Sequence changes in a minibinder against a bacterial TPM domain-containing protein

Target sequence: MPTANDFFTREQQTDIVCAIRDAESKTSGEIRVHIEDLCPDDVLNRAAAVFAMLELHKTAQRNGVLFYLALTDRKFAILGDAGIHQQVPPHFWDEVKSAILQQFTLHNFAQGLINGINLAGEKLAELFPYESGDKNELPDEISFGTN

Starting binder sequence: NDEEEEKKIEKEAEKKAKEAMKKIKELLKDDDENKEAEVLKFKEYGVIARRIGNTVIFSSEKPSAFIFYLIKYLSILIIKKYGNRFTILPGVIN

A model of the two together, with the target as the first chain:
Amino acid sequence: MPTANDFFTREQQTDIVCAIRDAESKTSGEIRVHIEDLCPDDVLNRAAAVFAMLELHKTAQRNGVLFYLALTDRKFAILGDAGIHQQVPPHFWDEVKSAILQQFTLHNFAQGLINGINLAGEKLAELFPYESGDKNELPDEISFGTN
Amino acid sequence: NDEEEEKKIEKEAEKKAKEAMKKIKELLKDDDENKEAEVLKFKEYGVIARRIGNTVIFSSEKPSAFIFYLIKYLSILIIKKYGNRFTILPGVIN
């Protein structure tokens, strides 16, 4: 039963995927969104497991980003790999979180994710610009959990 | 000034990261991707290092510029010592 999949309209899912695709076109970094219904245990442990499942740790520059959301349990996490942390200013992730949560408090969950993706994408493009000569069609679809 | 103060904070954090590596090395002594979760707490900083398999997750209850730089230099030192053996997730926000 894809309850998380039904939370966002087709149009909202398309908008999120387009934001990911646009951001990734400008950087060697990877951005993924994982959405599921429940997160009964520690959100950081679950998000880290998803990070590994989506192979976000396998970038050469350690520049993968995961946006994790558990809808019913209202748990949210952003995981950035070490390559990003080593180069961003100290308050960068707080700025991303604030932009997302500002929309979440208005129940605009899709727009919150898009805002976070755009901010992370801008920084990744600055720090890890896309190198020419590569043709990649990365899986940018939203990852939905079944639990 | 703010720039000079931040440089002092960063330098102190780098010094403390080098000291903290003694405990980190014990946490990371095994190359075991099936290792059960283990937690190392740095109570003086309010920083937690969670190891699950070959993934290390850093988090903090009260973020600050000092803690940001502490985690940055820990990630640098871990990568320098262990290479690509461990995944390090220092940008954890919830």

All structures and effects on binding here were computational predictions, not measurements.

The first variant changed the binder at A65F, V92I and I93T. A65 had no stable contact, while V92 and I93 only grazed the target around its strand residue I78. The set was annotated as affinity-enhancing in the prediction and became the parent sequence. F65 packed on target P90, and T93 on target V43 and L44. I92 formed a backbone hydrogen bond with target I78 and lay against target W93 and K97. Strand pairing and added nonpolar packing probably both helped.

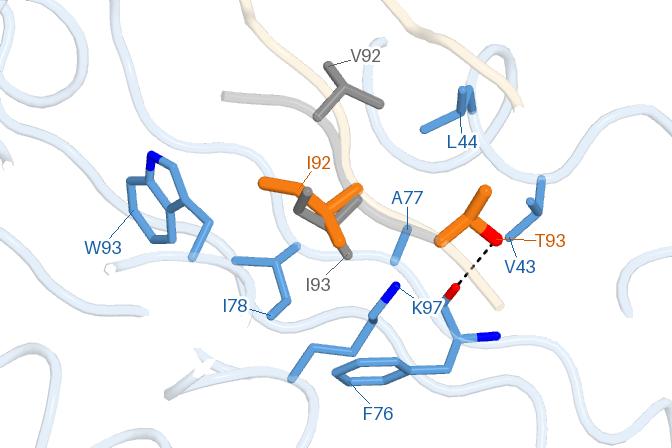
V92I and I93T near target V43, L44, I78, W93 and K97, with old side chains gray, new ones orange and target residues blue. Dashes in these pictures mark polar contacts in a single prediction; the discussion ignores those that don't recur across predictions.

Next came A37T, I71L and L89F. Binder A37 had no lasting contact, I71 touched target H85, and L89 lay on target A48, F51, L79 and D81. This variant's predicted binding fell far short of the parent's. F89 lost target D81, L71 barely reached target H85, and binder F68 lost its hold on that histidine. The ring at 89 may have been too bulky, though no change was tested alone.

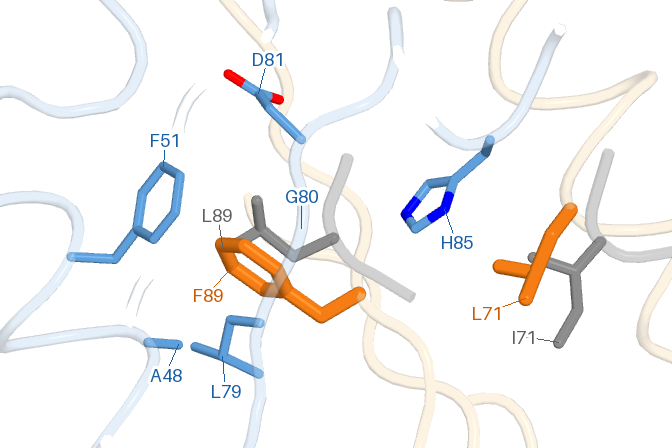
L89F and I71L near target A48, F51, L79, D81 and H85.

Another variant combined Y69K, T87S and I88V. Binder Y69 had rested on target P90, T87 on target H57, and I88 had paired its backbone with target A82. It was predicted to bind less tightly than the parent. V88 kept the pairing, but K69 made no stable contact and S87 only brushed the target. Lost packing, including that of threonine's methyl group, could have contributed.

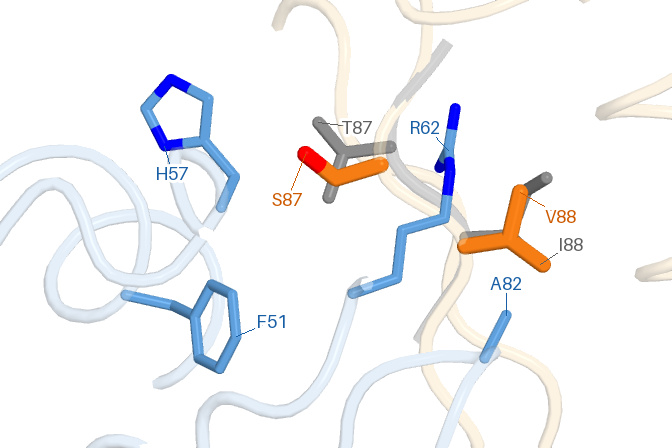
I88V and T87S with target F51, H57, R62 and A82.

A37G and K72Q altered a binder loop residue without stable contacts and a helix lysine that packed on target Q86 and hydrogen-bonded to its backbone. Afterward, the modelled binder held the target far more loosely. Q72 kept both interactions, so the changed residues' contacts did not explain this. Elsewhere, hydrogen bonds from binder S75 to target Q86 and binder G83 to target R62 disappeared.

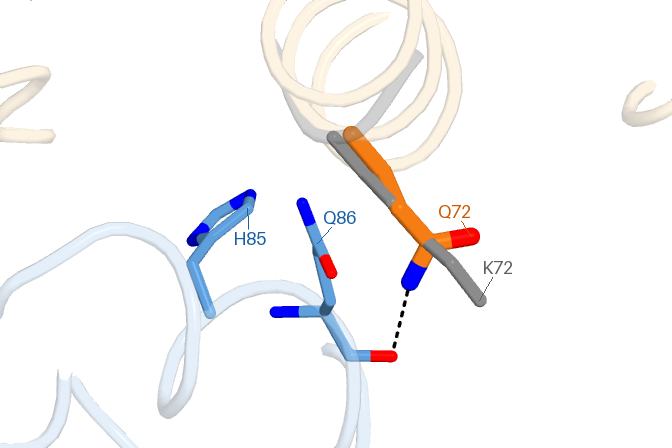
K72Q beside target H85 and Q86.

I52S and L89E replaced binder I52, which packed on target N45, and L89, which sat on target A48, F51, L79 and D81. This variant was expected to bind much more loosely, and no reliable complex emerged. A carboxylate on a largely nonpolar patch, beside an aspartate, was a plausible cause, although serine also removed nonpolar bulk at 52.

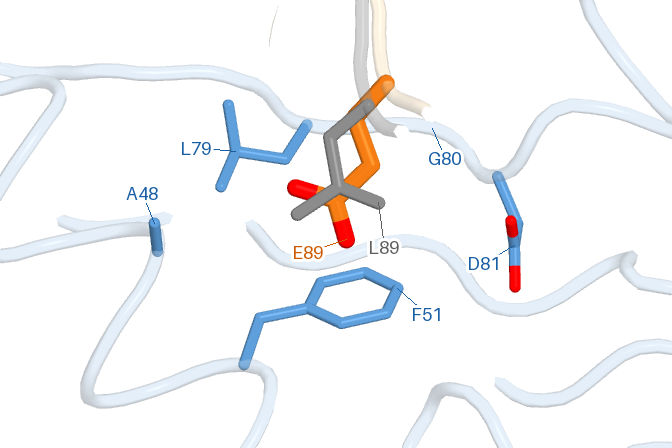
L89E with target A48, F51, L79, G80 and D81.

I52V, F86W and G91K followed. Binder I52 had touched target N45, the F86 backbone had bonded to target R62, and G91 had skimmed target L44, I78 and L79. Computed binding was much weaker. W86 kept its bond, V52 no longer reached target N45, and K91 packed on target L44. A long, charged side chain may have fitted poorly in the space glycine had occupied.

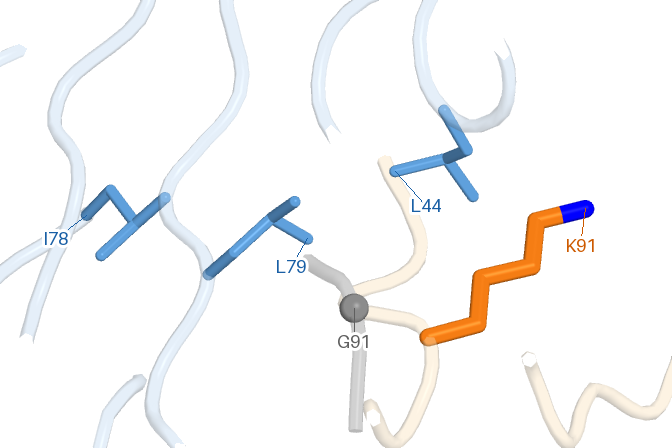
G91K with target L44, I78 and L79.

E33P was paired with I88V. Binder E33 lay in a loop without stable target contact, and I88 bonded to the backbone of target A82. The pair was called affinity-enhancing by the prediction and was carried forward. V88 kept its bond and P33 stayed out of contact, while binder R50 gained packing on target L44. Proline may have stiffened the loop, but the contacts gave no clear explanation. The result suggested that Y69K or T87S lay behind the earlier loss with I88V.

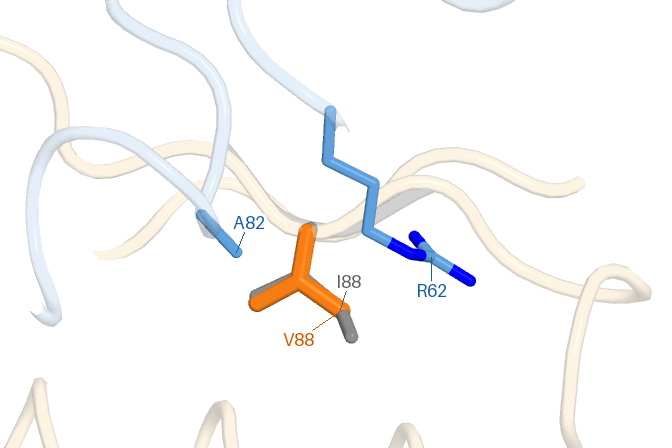
I88V with target R62 and A82.

I71D and V88I changed the binder residue packed on target H85 and the one paired with target A82. In the model, this variant greatly underperformed the parent and had no dependable binding arrangement. Isoleucine at 88 had been tolerated before, so suspicion fell on D71, whose charge would be costly to shield from water.

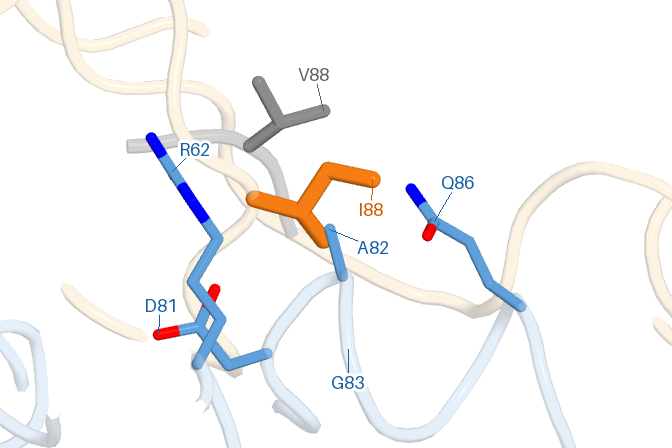
V88I, laid onto the earlier design's pose, near target R62, D81, A82 and Q86.

The next changes were E6R and P90V. Binder E6 had barely reached target P90, and the binder's own P90, in its final strand, had packed on target H85. The variant was predicted to bind more tightly and became the parent. R6 made no stable contact. V90 kept the packing and added a backbone hydrogen bond with target G80. Proline lacks a backbone NH, so replacing it probably allowed fuller strand pairing.

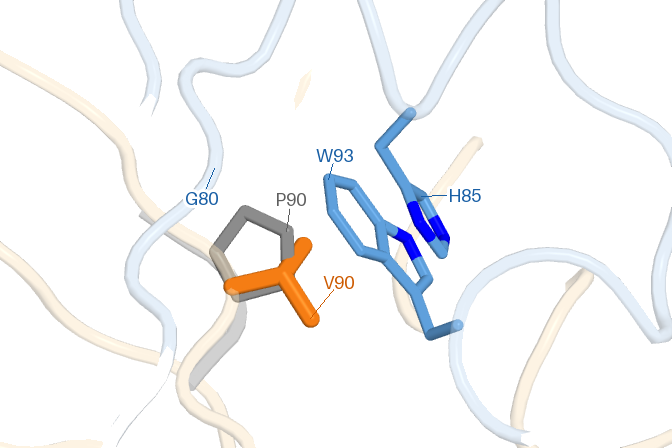
P90V with target G80, H85 and W93.

I71S and V90R replaced binder residues that both packed on target H85, with V90 also paired to target G80. The modelled binder then held on about as tightly as the parent, which was retained. S71 hydrogen-bonded to target H85, while R90 kept valine's interactions and reached target W93. Position 90 appeared to depend more on its backbone than on a particular side chain.

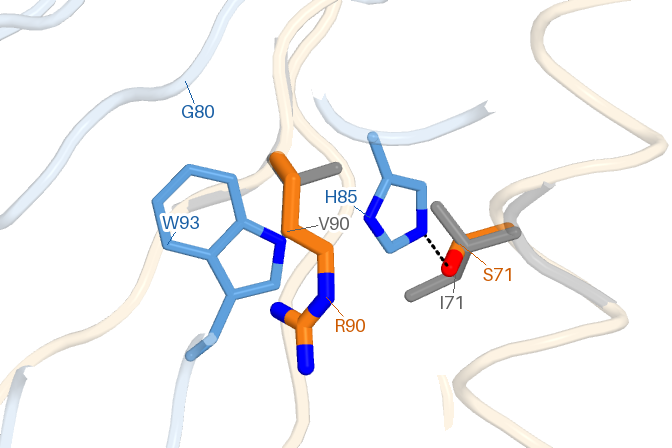
V90R and I71S with target G80, H85 and W93.

A20Q and A37E changed a binder helix residue with no stable contact and a loop alanine that grazed target N45. This variant was expected to bind like the parent and was not kept. E37 hydrogen-bonded to target N45, perhaps gaining little because water can satisfy the same polar groups.

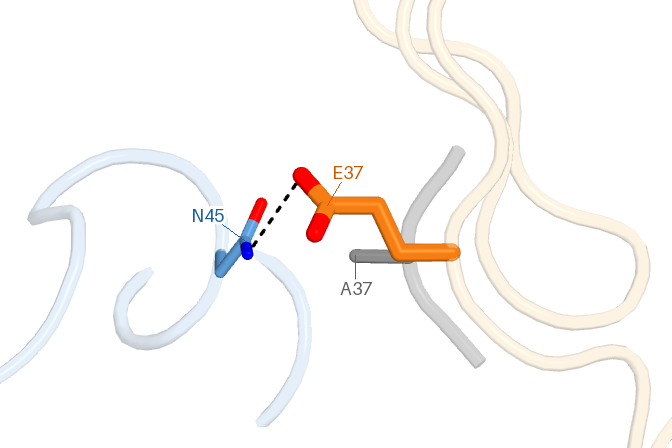
A37E beside target N45.

A37E was also tried with S59T and F86M. Binder A37 and S59 had lightly touched target N45 and L44, respectively, and the F86 backbone had bonded to target R62. Computed binding was about the same, and the parent stayed. E37 again bonded to target N45, T59 packed on target L44, and M86 kept the backbone bond. Losses elsewhere, including binder N84's bond to target R62, may have offset the gains.

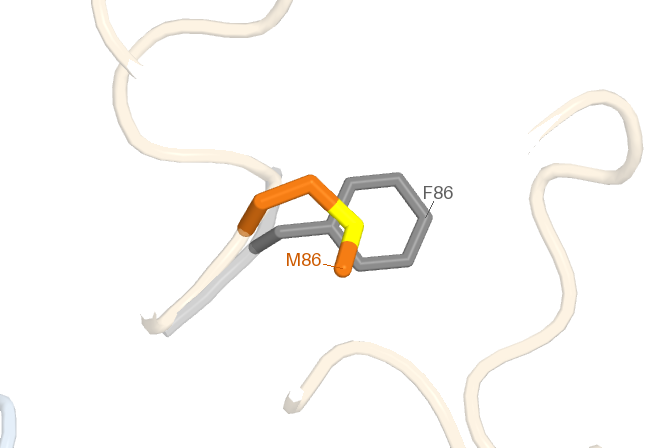
F86M, with no target residue close enough to be drawn.

F65M, K72P and I92L came together. Binder F65 had packed on target P90, K72 had held target Q86, and I92 had paired with target I78 while touching target W93 and K97. The prediction marked them as strongly affinity-reducing, with no trustworthy complex. Proline within the binder's contacting helix was a likely disruption, though leucine's different branching might also have mattered.

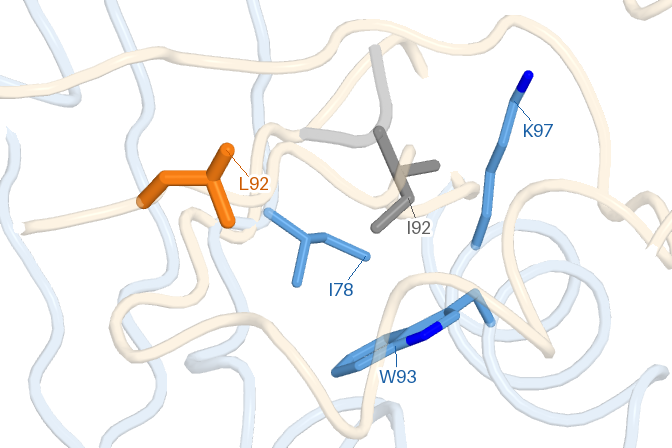
I92L, laid onto the earlier design's pose, with target I78, W93 and K97.

L89I, V90P and I92V all fell in the binder's final strand, where L89 covered target F51, L79 and D81, and V90 and I92 paired with target G80 and I78. Predicted binding was far below the parent's. Both positions lost their backbone bonds, binder G91 paired with target G80 instead, and several contacts with target R62 vanished. The strand seemed to have slipped out of register.

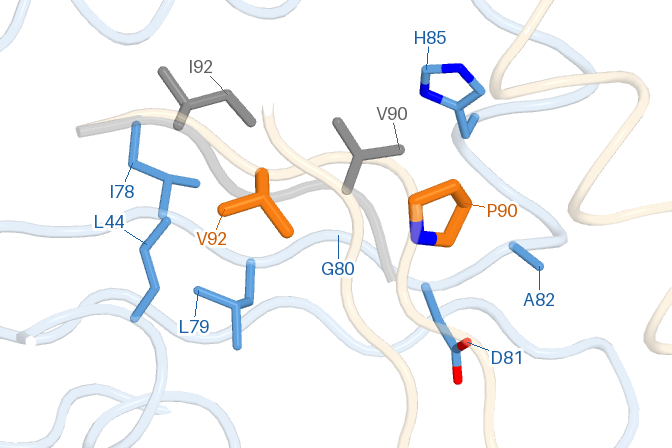
I92V and V90P near target L44, I78, L79, G80 and H85.

A37N, F68L and I79D followed. Binder A37 had grazed target N45, and I79 had packed on target R62. F68 had covered target H85, V88, P89 and P90, with a backbone bond to the histidine. The variant was predicted to bind less tightly. N37 bonded to target N45 and D79 formed a salt bridge with target R62, but L68 touched only target P90. The polar gains apparently could not replace the ring's broad packing.

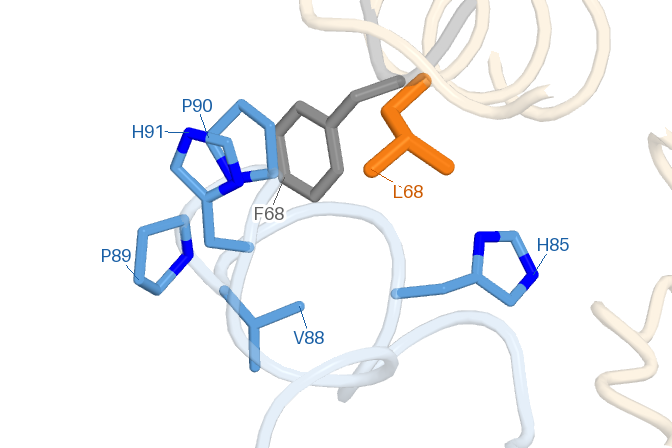
F68L with target H85, V88, P89 and P90.

I57A, F65L and Y69L shrank binder I57, which touched target A48, and F65 and Y69, which respectively packed on and brushed target P90. The modelled binder held on about as tightly as the parent and did not replace it. L65 still packed on target P90, while A57 and L69 had no stable contacts, suggesting that the lost contacts were peripheral.

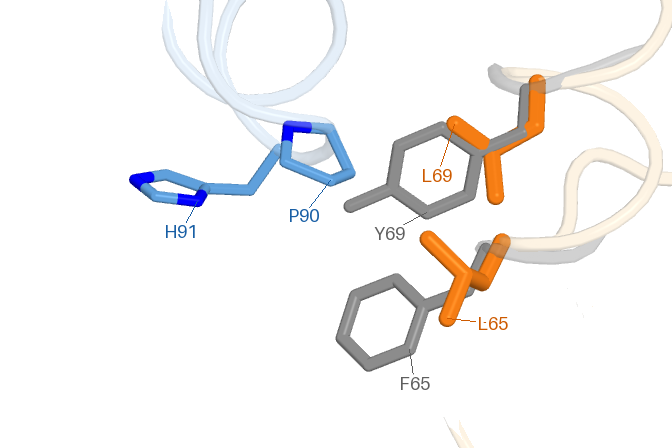
F65L and Y69L with target P90 and H91.

Y69D and L89V changed the binder tyrosine brushing target P90 and the leucine on target F51, L79 and D81. This variant was expected to bind like the parent, which again stayed. D69 made no stable contact. V89 kept leucine's partners and added target G80, so a smaller aliphatic side chain seemed sufficient.

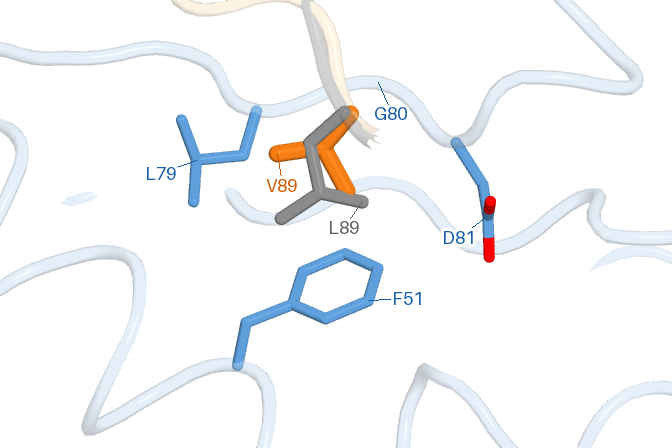
L89V with target F51, L79, G80 and D81.

The best design overall carried E6R, E33P, A65F, I88V, P90V, V92I and I93T. Its predicted binding was far better than that of the starting binder, and its interface was modelled with confidence.

Final binder sequence: NDEEERKKIEKEAEKKAKEAMKKIKELLKDDDPNKEAEVLKFKEYGVIARRIGNTVIFSSEKPSFFIFYLIKYLSILIIKKYGNRFTVLVGITN

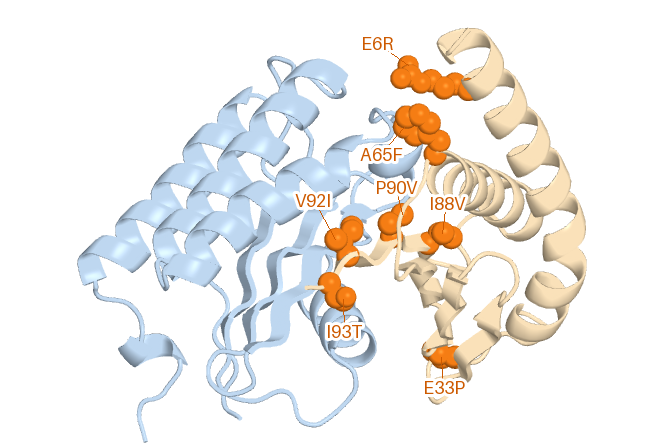
The final complex, with the target pale blue, the binder pale orange and side chains that differ from the start as orange spheres.

Most changes were tested in groups, so preferences at single positions remained inferences. The predictions favored a binder strand whose positions 88, 90 and 92 paired with the backbone of target A82, G80 and I78. Valine suited binder position 88, valine or arginine 90, and isoleucine 92. Leucine or valine at 89 covered target F51 and L79, and threonine at 93 met target V43 and L44.

On the binder helix, the predictions favored phenylalanine at 68 across target H85 to P90, phenylalanine or leucine at 65, isoleucine or serine at 71, and lysine at 72 against target Q86. The best design also kept binder I52 on target N45, a salt bridge from binder R50 to target D42, and loop hydrogen bonds to target R62. Added polar contacts at binder positions 37 and 79 brought no evident benefit. Variants with proline at binder positions 72 or 90, acidic residues at 71 or 89, phenylalanine at 89 or lysine at 91 fared worse in the predictions.